The target is a bacterial ChrR-like cupin domain-containing protein.

Target sequence: MTPPLPDTARTHDSTPAAPQPPHLRSHYLDTNAMDWQPTQFEGITMKLLYADPATGMSTIMFKMEPGSVVPLHEHTSIEQTYMIEGSLEDAEGAANPGGFVWRPGGNMHVAKSPGGAVFISFFTKPNRFLGGEKFFTEASG

Starting minibinder: GPDPEDPNISTEDLIRILEILIAELRKLNPKLADIYQEQLEKKKEIIEKARSTIRNSGSGEAREKAREAIEKMREMMRVLIRELRYDIERLQ

The predicted pose of the binder on its target:
Amino acid sequence: MTPPLPDTARTHDSTPAAPQPPHLRSHYLDTNAMDWQPTQFEGITMKLLYADPATGMSTIMFKMEPGSVVPLHEHTSIEQTYMIEGSLEDAEGAANPGGFVWRPGGNMHVAKSPGGAVFISFFTKPNRFLGGEKFFTEASG
Amino acid sequence: GPDPEDPNISTEDLIRILEILIAELRKLNPKLADIYQEQLEKKKEIIEKARSTIRNSGSGEAREKAREAIEKMREMMRVLIRELRYDIERLQ
């Protein structure tokens, strides 16, 4: 007597997919659920989305209050920025909501947001702040 | 007056241009002018330390690094001048 075959509905529908190994898994972030953290600059807060200490690469979401300023700094490598809200401006131009700006290493400016802004920046390497301030991933609590 | 983009402009002329522009900006936005003033004072401080090294050091390597620091501060002052002119224009 062969036992009846198992119900195929049970074998198909209840087993979750095997997870990726830890070093290959995706990391999903809900930035709306993250708290804004202070930076060394008045009126500027951040959310750290990604950091790789081995390379110095990072991805950071920033909020600038109206009238806030990042003082003169040098981009040490490519920096890319996507604007979510408001505007970011300097003597070269402005980036507005949905706008994108990238800056080569060696570029220096004073970044201003007269009306306030929210944006994401992708840093290949940390910026150099010319008052000696540490980069956002290097600041100690 | 002197052209800040001229590679031969004196450091003293760069500083004078910055002082004039910061004073003009202060009439429009004193808080922003304070940020630029702090930046200028830091550059002046670095330049003075570098000049002291050039006068007093027996090391050619130390003097060369000090000259490089002065050139870097001069370039930063040109950037500040461009940013100041932009800010004055937009605030008028």

All structures and binding outcomes here are computed, and none has been measured.

## Mutant 1

Should a binder carrying L32->M, Y36->V and E83->G bind worse than the starting design, our first baseline?

Yes, far worse by prediction, and it cannot be placed reliably. In the baseline, binder L32 and Y36 rest on target V69 and V110. Binder E83 forms a salt bridge with target K112 and hydrogen bonds to the backbone of target A91 and V110. Glycine cannot replace that carboxylate, though any of the edits may contribute.

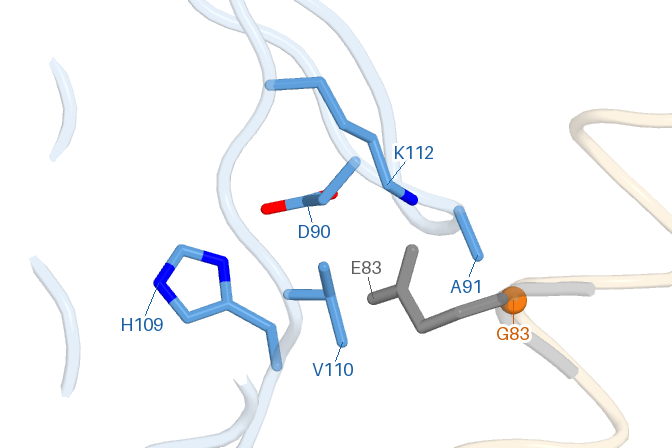
E83->G overlaid on the baseline pose, with the old side chain gray, the new residue orange and target D90, A91, H109, V110 and K112 blue. Here and below, any dashes link polar atoms that lie close in one sampled model; a bond that most other predictions lack is treated as absent in the text.

## Mutant 2

Does the mutant with K72->R, L80->Y and E83->S bind less well than the baseline?

Yes, it is predicted to bind much less well, with no dependable pose. Arginine keeps the charge that pairs with target E74, but tyrosine may crowd target L72, and serine cannot form a salt bridge with target K112.

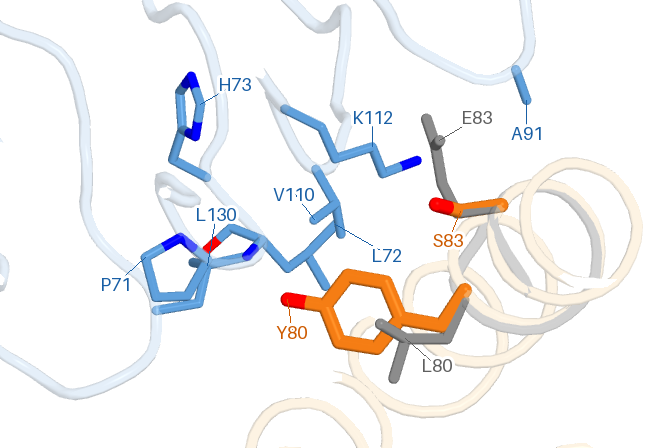
E83->S and L80->Y overlaid on the baseline pose, near target L72, A91, V110 and K112.

## Mutant 3

Suppose the binder receives E75->K and E83->I. What happens to binding?

Predicted binding decreases sharply, and the placement becomes uncertain. Baseline E75 lies against target M108. Isoleucine at binder position 83 offers bulk without polar partners for the target, which hints that packing alone is insufficient there.

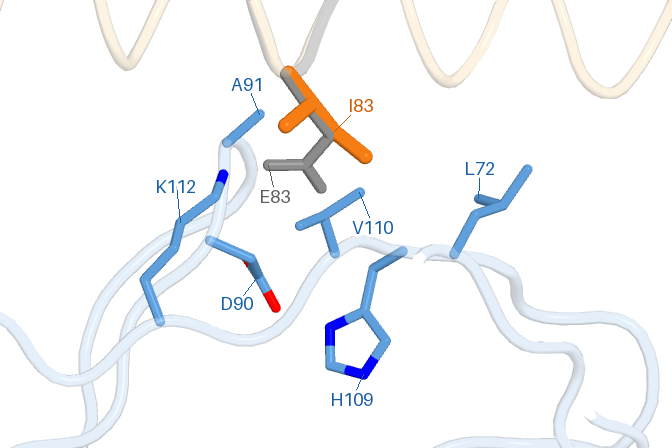
E83->I overlaid on the baseline pose, near target A91, V110 and K112.

## Mutant 4

With T11->D, M76->A and E89->G, would the binder lose grip on the target?

No, its modelled grip tightens, and this mutant becomes the baseline. Binder positions 11 and 89 make no lasting target contact. Binder M76 presses against target L72, M108 and L130, which alanine only grazes, and binder Y86 gains contact with target K112. A smaller residue may let the helix settle better, but no mutant isolates that edit.

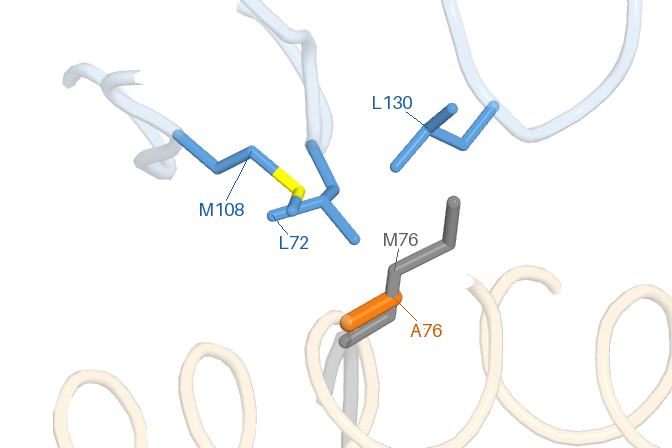
M76->A beside target L72, M108 and L130.

## Mutant 5

What happens to binding when the binder carries Q39->F and V79->L?

Binding is expected to deteriorate greatly, and no trustworthy pose emerges. Baseline Q39 brushes target P71, L72, G131 and E133, while binder V79 sits against target L72 and M108. Both replacements are larger, so crowding is plausible.

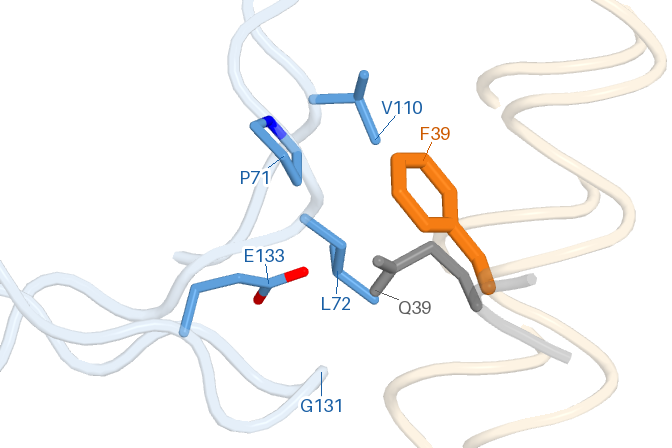
Q39->F beside target P71, L72, V110, G131 and E133.

## Mutant 6

Should G1->L, R51->E and S59->D make the binder worse than the baseline?

No, predicted binding is about the same, and the edits are not kept. These binder positions, two in loops and one in helix 2, have no persistent target contact before or after.

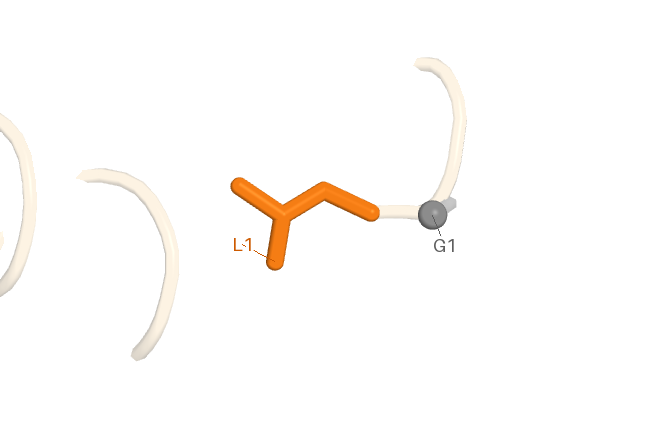
G1->L, with no target residue close enough to draw.

## Mutant 7

Does the mutant with E75->L, E83->K and Y86->R bind less well?

Yes, far less well in the model, which finds no reliable placement. Lysine puts a positive charge where binder E83 pairs with target K112. Arginine removes the ring that lies across target E89, D90, A91 and K112, along with tyrosine's hydrogen bond to target E89.

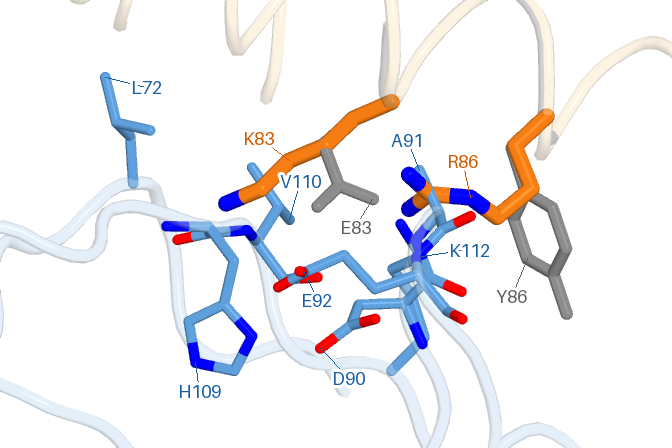
E83->K and Y86->R overlaid on the baseline pose, near target D90, A91, V110 and K112.

## Mutant 8

Suppose I35->L, Y86->Q and R90->K are introduced. How does binding respond?

Computed binding decreases steeply. Binder L35 still meets target V69, binder K90 gains a salt bridge with target E89, and binder Q86 hydrogen-bonds to the backbone of target D90 and A91. Yet glutamine packs only against target A91, and binder Y36 and E83 lose target V110 and H109, respectively. Lost packing may outweigh the new polar contacts.

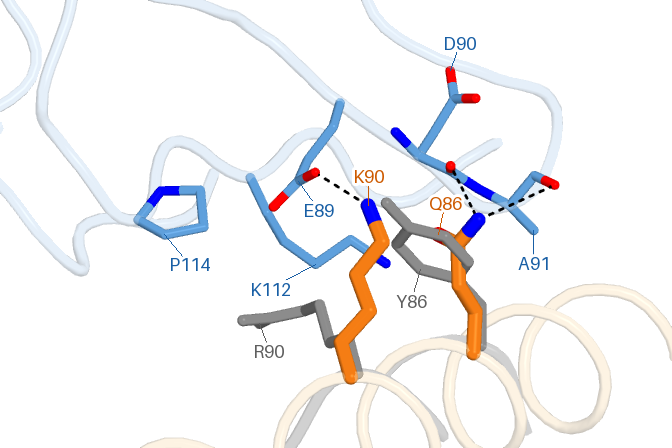
Y86->Q and R90->K beside target E89, D90, A91, K112 and P114.

## Mutant 9

Would Q39->Y and K72->S loosen the binder's grip?

Yes, its predicted grip loosens greatly. Tyrosine reaches target P71, L72 and V110, but binder Y36 loses that same V110, suggesting that the rings compete. Serine gives up the salt bridge to target E74, and binder E75 comes away from target M108.

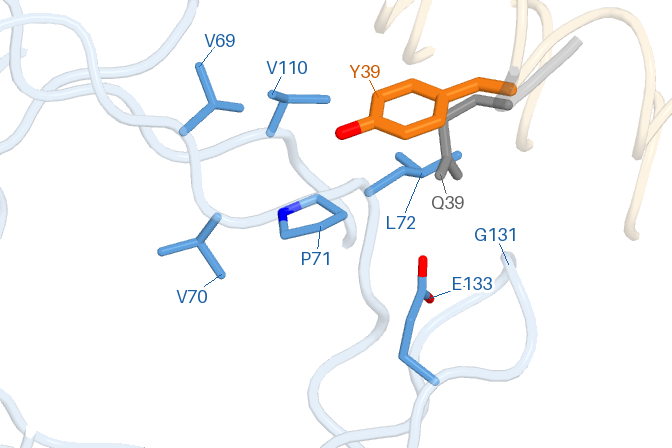
Q39->Y beside target P71, L72 and V110.

## Mutant 10

What happens to binding with Y36->M and D87->Y?

It is predicted to deteriorate severely, leaving the pose unresolved. The binder loses both the ring that meets target V110 and the aspartate that pairs with target K112. Either loss could be responsible.

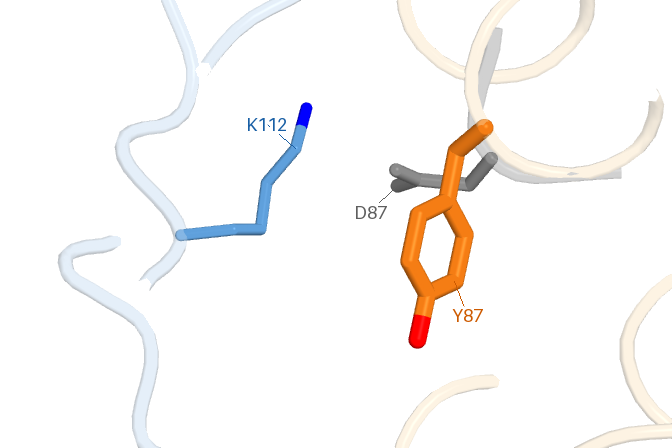
D87->Y overlaid on the baseline pose, near target K112.

## Mutant 11

Should the mutant with I35->V and D87->G bind worse than the baseline?

Yes, it is expected to bind far worse, and it has no credible pose. Valine trims one carbon from the side chain facing target V69. Glycine seems the more disruptive change, since it removes a salt bridge to target K112 and may destabilize binder helix 3.

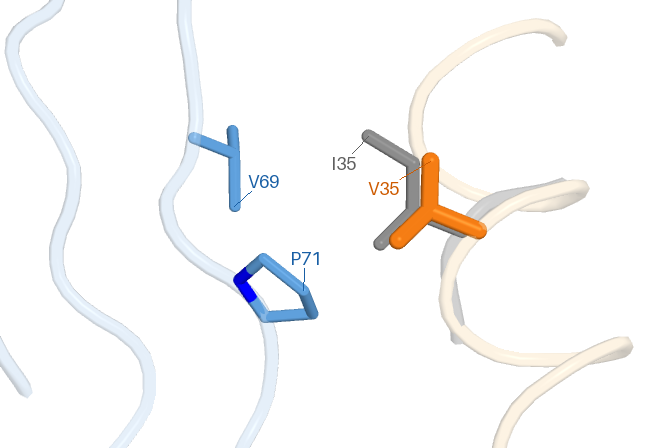
I35->V overlaid on the baseline pose, near target V69 and P71.

## Mutant 12

Does a binder with Q39->W and R82->I bind less well?

Yes, much less well by prediction. Binder position 82 only skims target A91 either way. Tryptophan covers target V69, P71 and V110, while binder Y36 loses target V110 and binder E83 loses packing with target D90 and H109. As in mutant 9, a large ring appears to displace existing contacts.

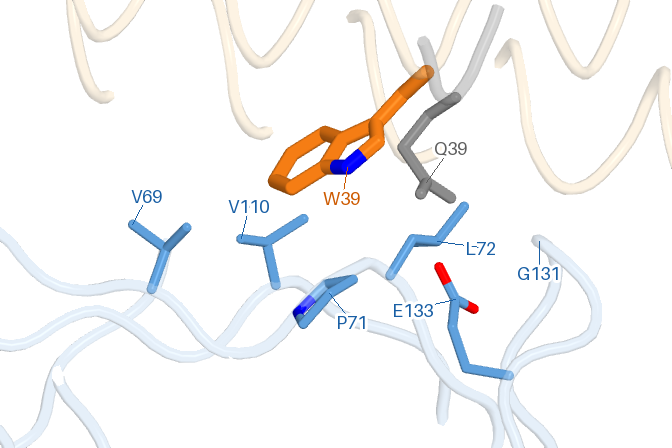
Q39->W beside target V69, P71 and V110.

## Mutant 13

Suppose the edits are I35->M and K72->I. What happens to binding?

Modelled binding decreases. Binder position 35 shifts from target V69 to P71, and isoleucine at position 72 forfeits the salt bridge to target E74. Binder Y36 and Y86 also lose target V110 and K112, respectively, so the cost may be shared.

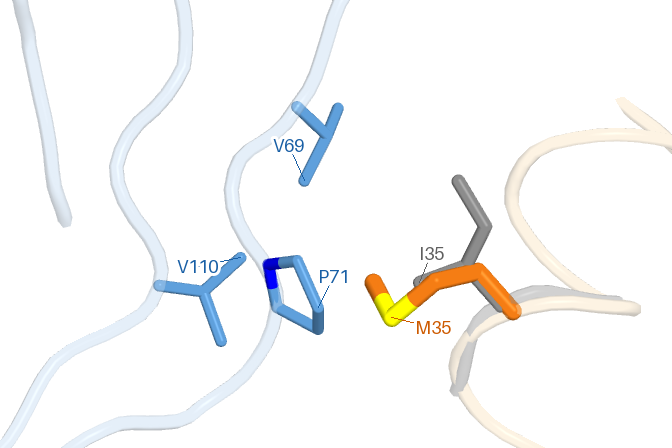
I35->M beside target V69, P71 and V110.

## Mutant 14

If I35->L and Y36->S were made, would the binder lose grip?

Yes, its computed grip becomes far looser. Leucine keeps target V69, but serine makes no stable contact where tyrosine meets target V110, and binder L80 loses target L72. The missing ring is a likely cause, although I35->L is never tested alone.

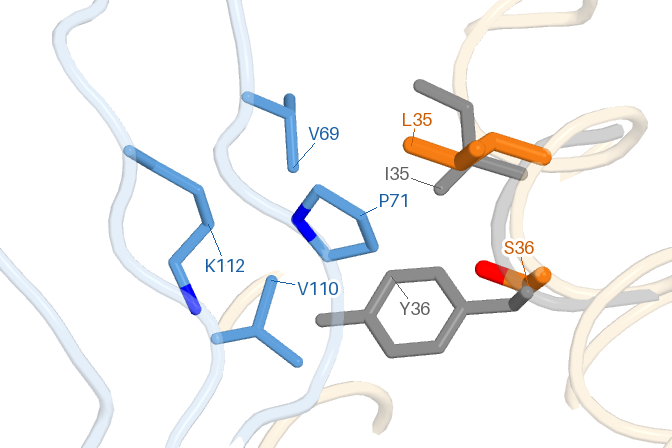
I35->L and Y36->S beside target V69, P71, V110 and K112.

## Mutant 15

What happens to binding when the binder carries Q39->Y, V79->L and E83->D?

Predicted binding deteriorates sharply, with no settled pose. Aspartate keeps the charge but may be too short to reach both target K112 and the nearby backbone. The other edits already appear in mutants that fare badly, so length is only one possible explanation.

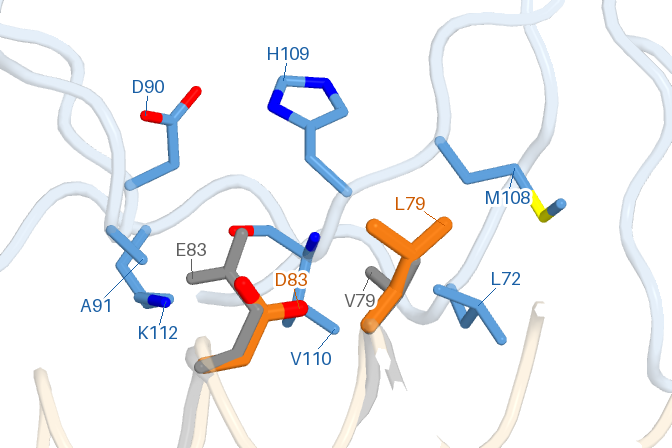
E83->D and V79->L overlaid on the baseline pose, near target L72, A91, M108, V110 and K112.

## Mutant 16

Should the mutant with I35->V and K43->V bind worse than the baseline?

No, it is predicted to bind better, and it becomes the baseline. Binder V35 meets target P71 instead of V69, and binder position 43 gives up a hydrogen bond to the backbone of target L130. In exchange, binder Q39 hydrogen-bonds to the backbone of target L72, and binder Q39 and K42 both pack against target L130. The smaller side chains may let helix 2 sit closer. Since I35->V is tolerated here, D87->G is the likelier problem in mutant 11.

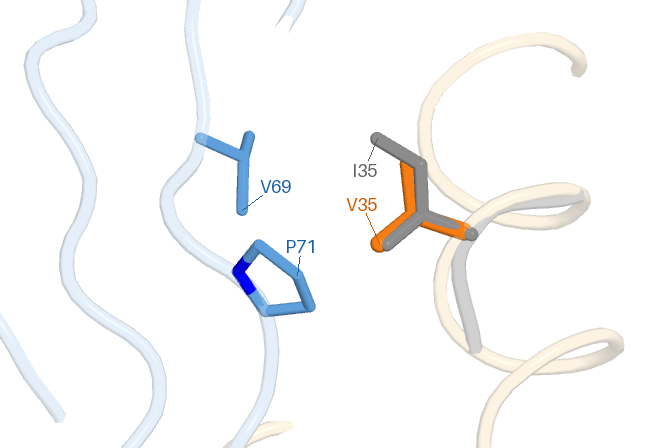
I35->V beside target V69 and P71.

## Mutant 17

Does the mutant with K31->S, K42->E and E83->Y bind less well than the new baseline?

Yes, it is predicted to bind far less well and cannot be positioned with confidence. Binder K31, K42 and E83 form salt bridges with target E42, E133 and K112, respectively. Each edit removes one of those attractions, and K42->E may turn its pairing into repulsion.

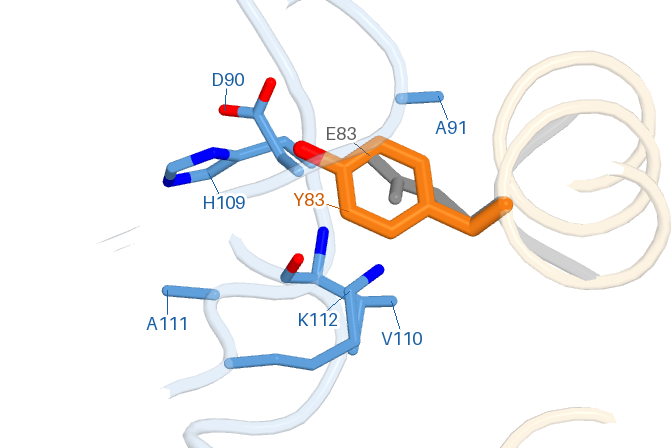
E83->Y overlaid on the baseline pose, near target D90, A91, V110 and K112.

## What the predictions favor

The best design is mutant 16, which carries T11->D, I35->V, K43->V, M76->A and E89->G. It is predicted to bind far better than the start, with a confidently modelled interface.

Final sequence: GPDPEDPNISDEDLIRILEILIAELRKLNPKLADVYQEQLEKVKEIIEKARSTIRNSGSGEAREKAREAIEKMREAMRVLIRELRYDIGRLQ

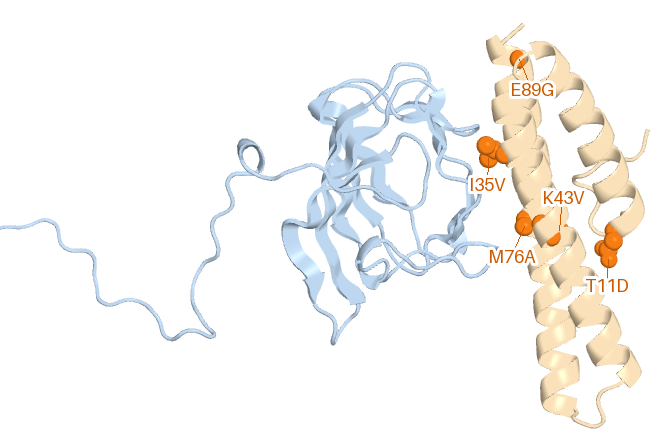
The final complex, with the target pale blue, the binder pale orange and side chains that differ from the start as orange spheres.

On binder helix 3, the predictions favor acidic E83 and D87 facing target K112, aromatic Y86 over target E89 to A91, and basic K72 opposite target E74. Every mutant that replaces E83 fares far worse, though always alongside other edits. Near target L72 and M108, the favored arrangement is aliphatic V79 and L80 with a small residue at binder position 76.

On binder helix 2, they favor compact valines at 35 and 43, the Y36 ring on target V110, and Q39 bonding to the target backbone. Binder K31 and K42 supply positive charges for target E42 and E133.

The edits to avoid, judging from these combinations, are those that remove the established salt bridges, strip the rings from binder positions 36 or 86, enlarge position 79, or put an aromatic residue at position 39.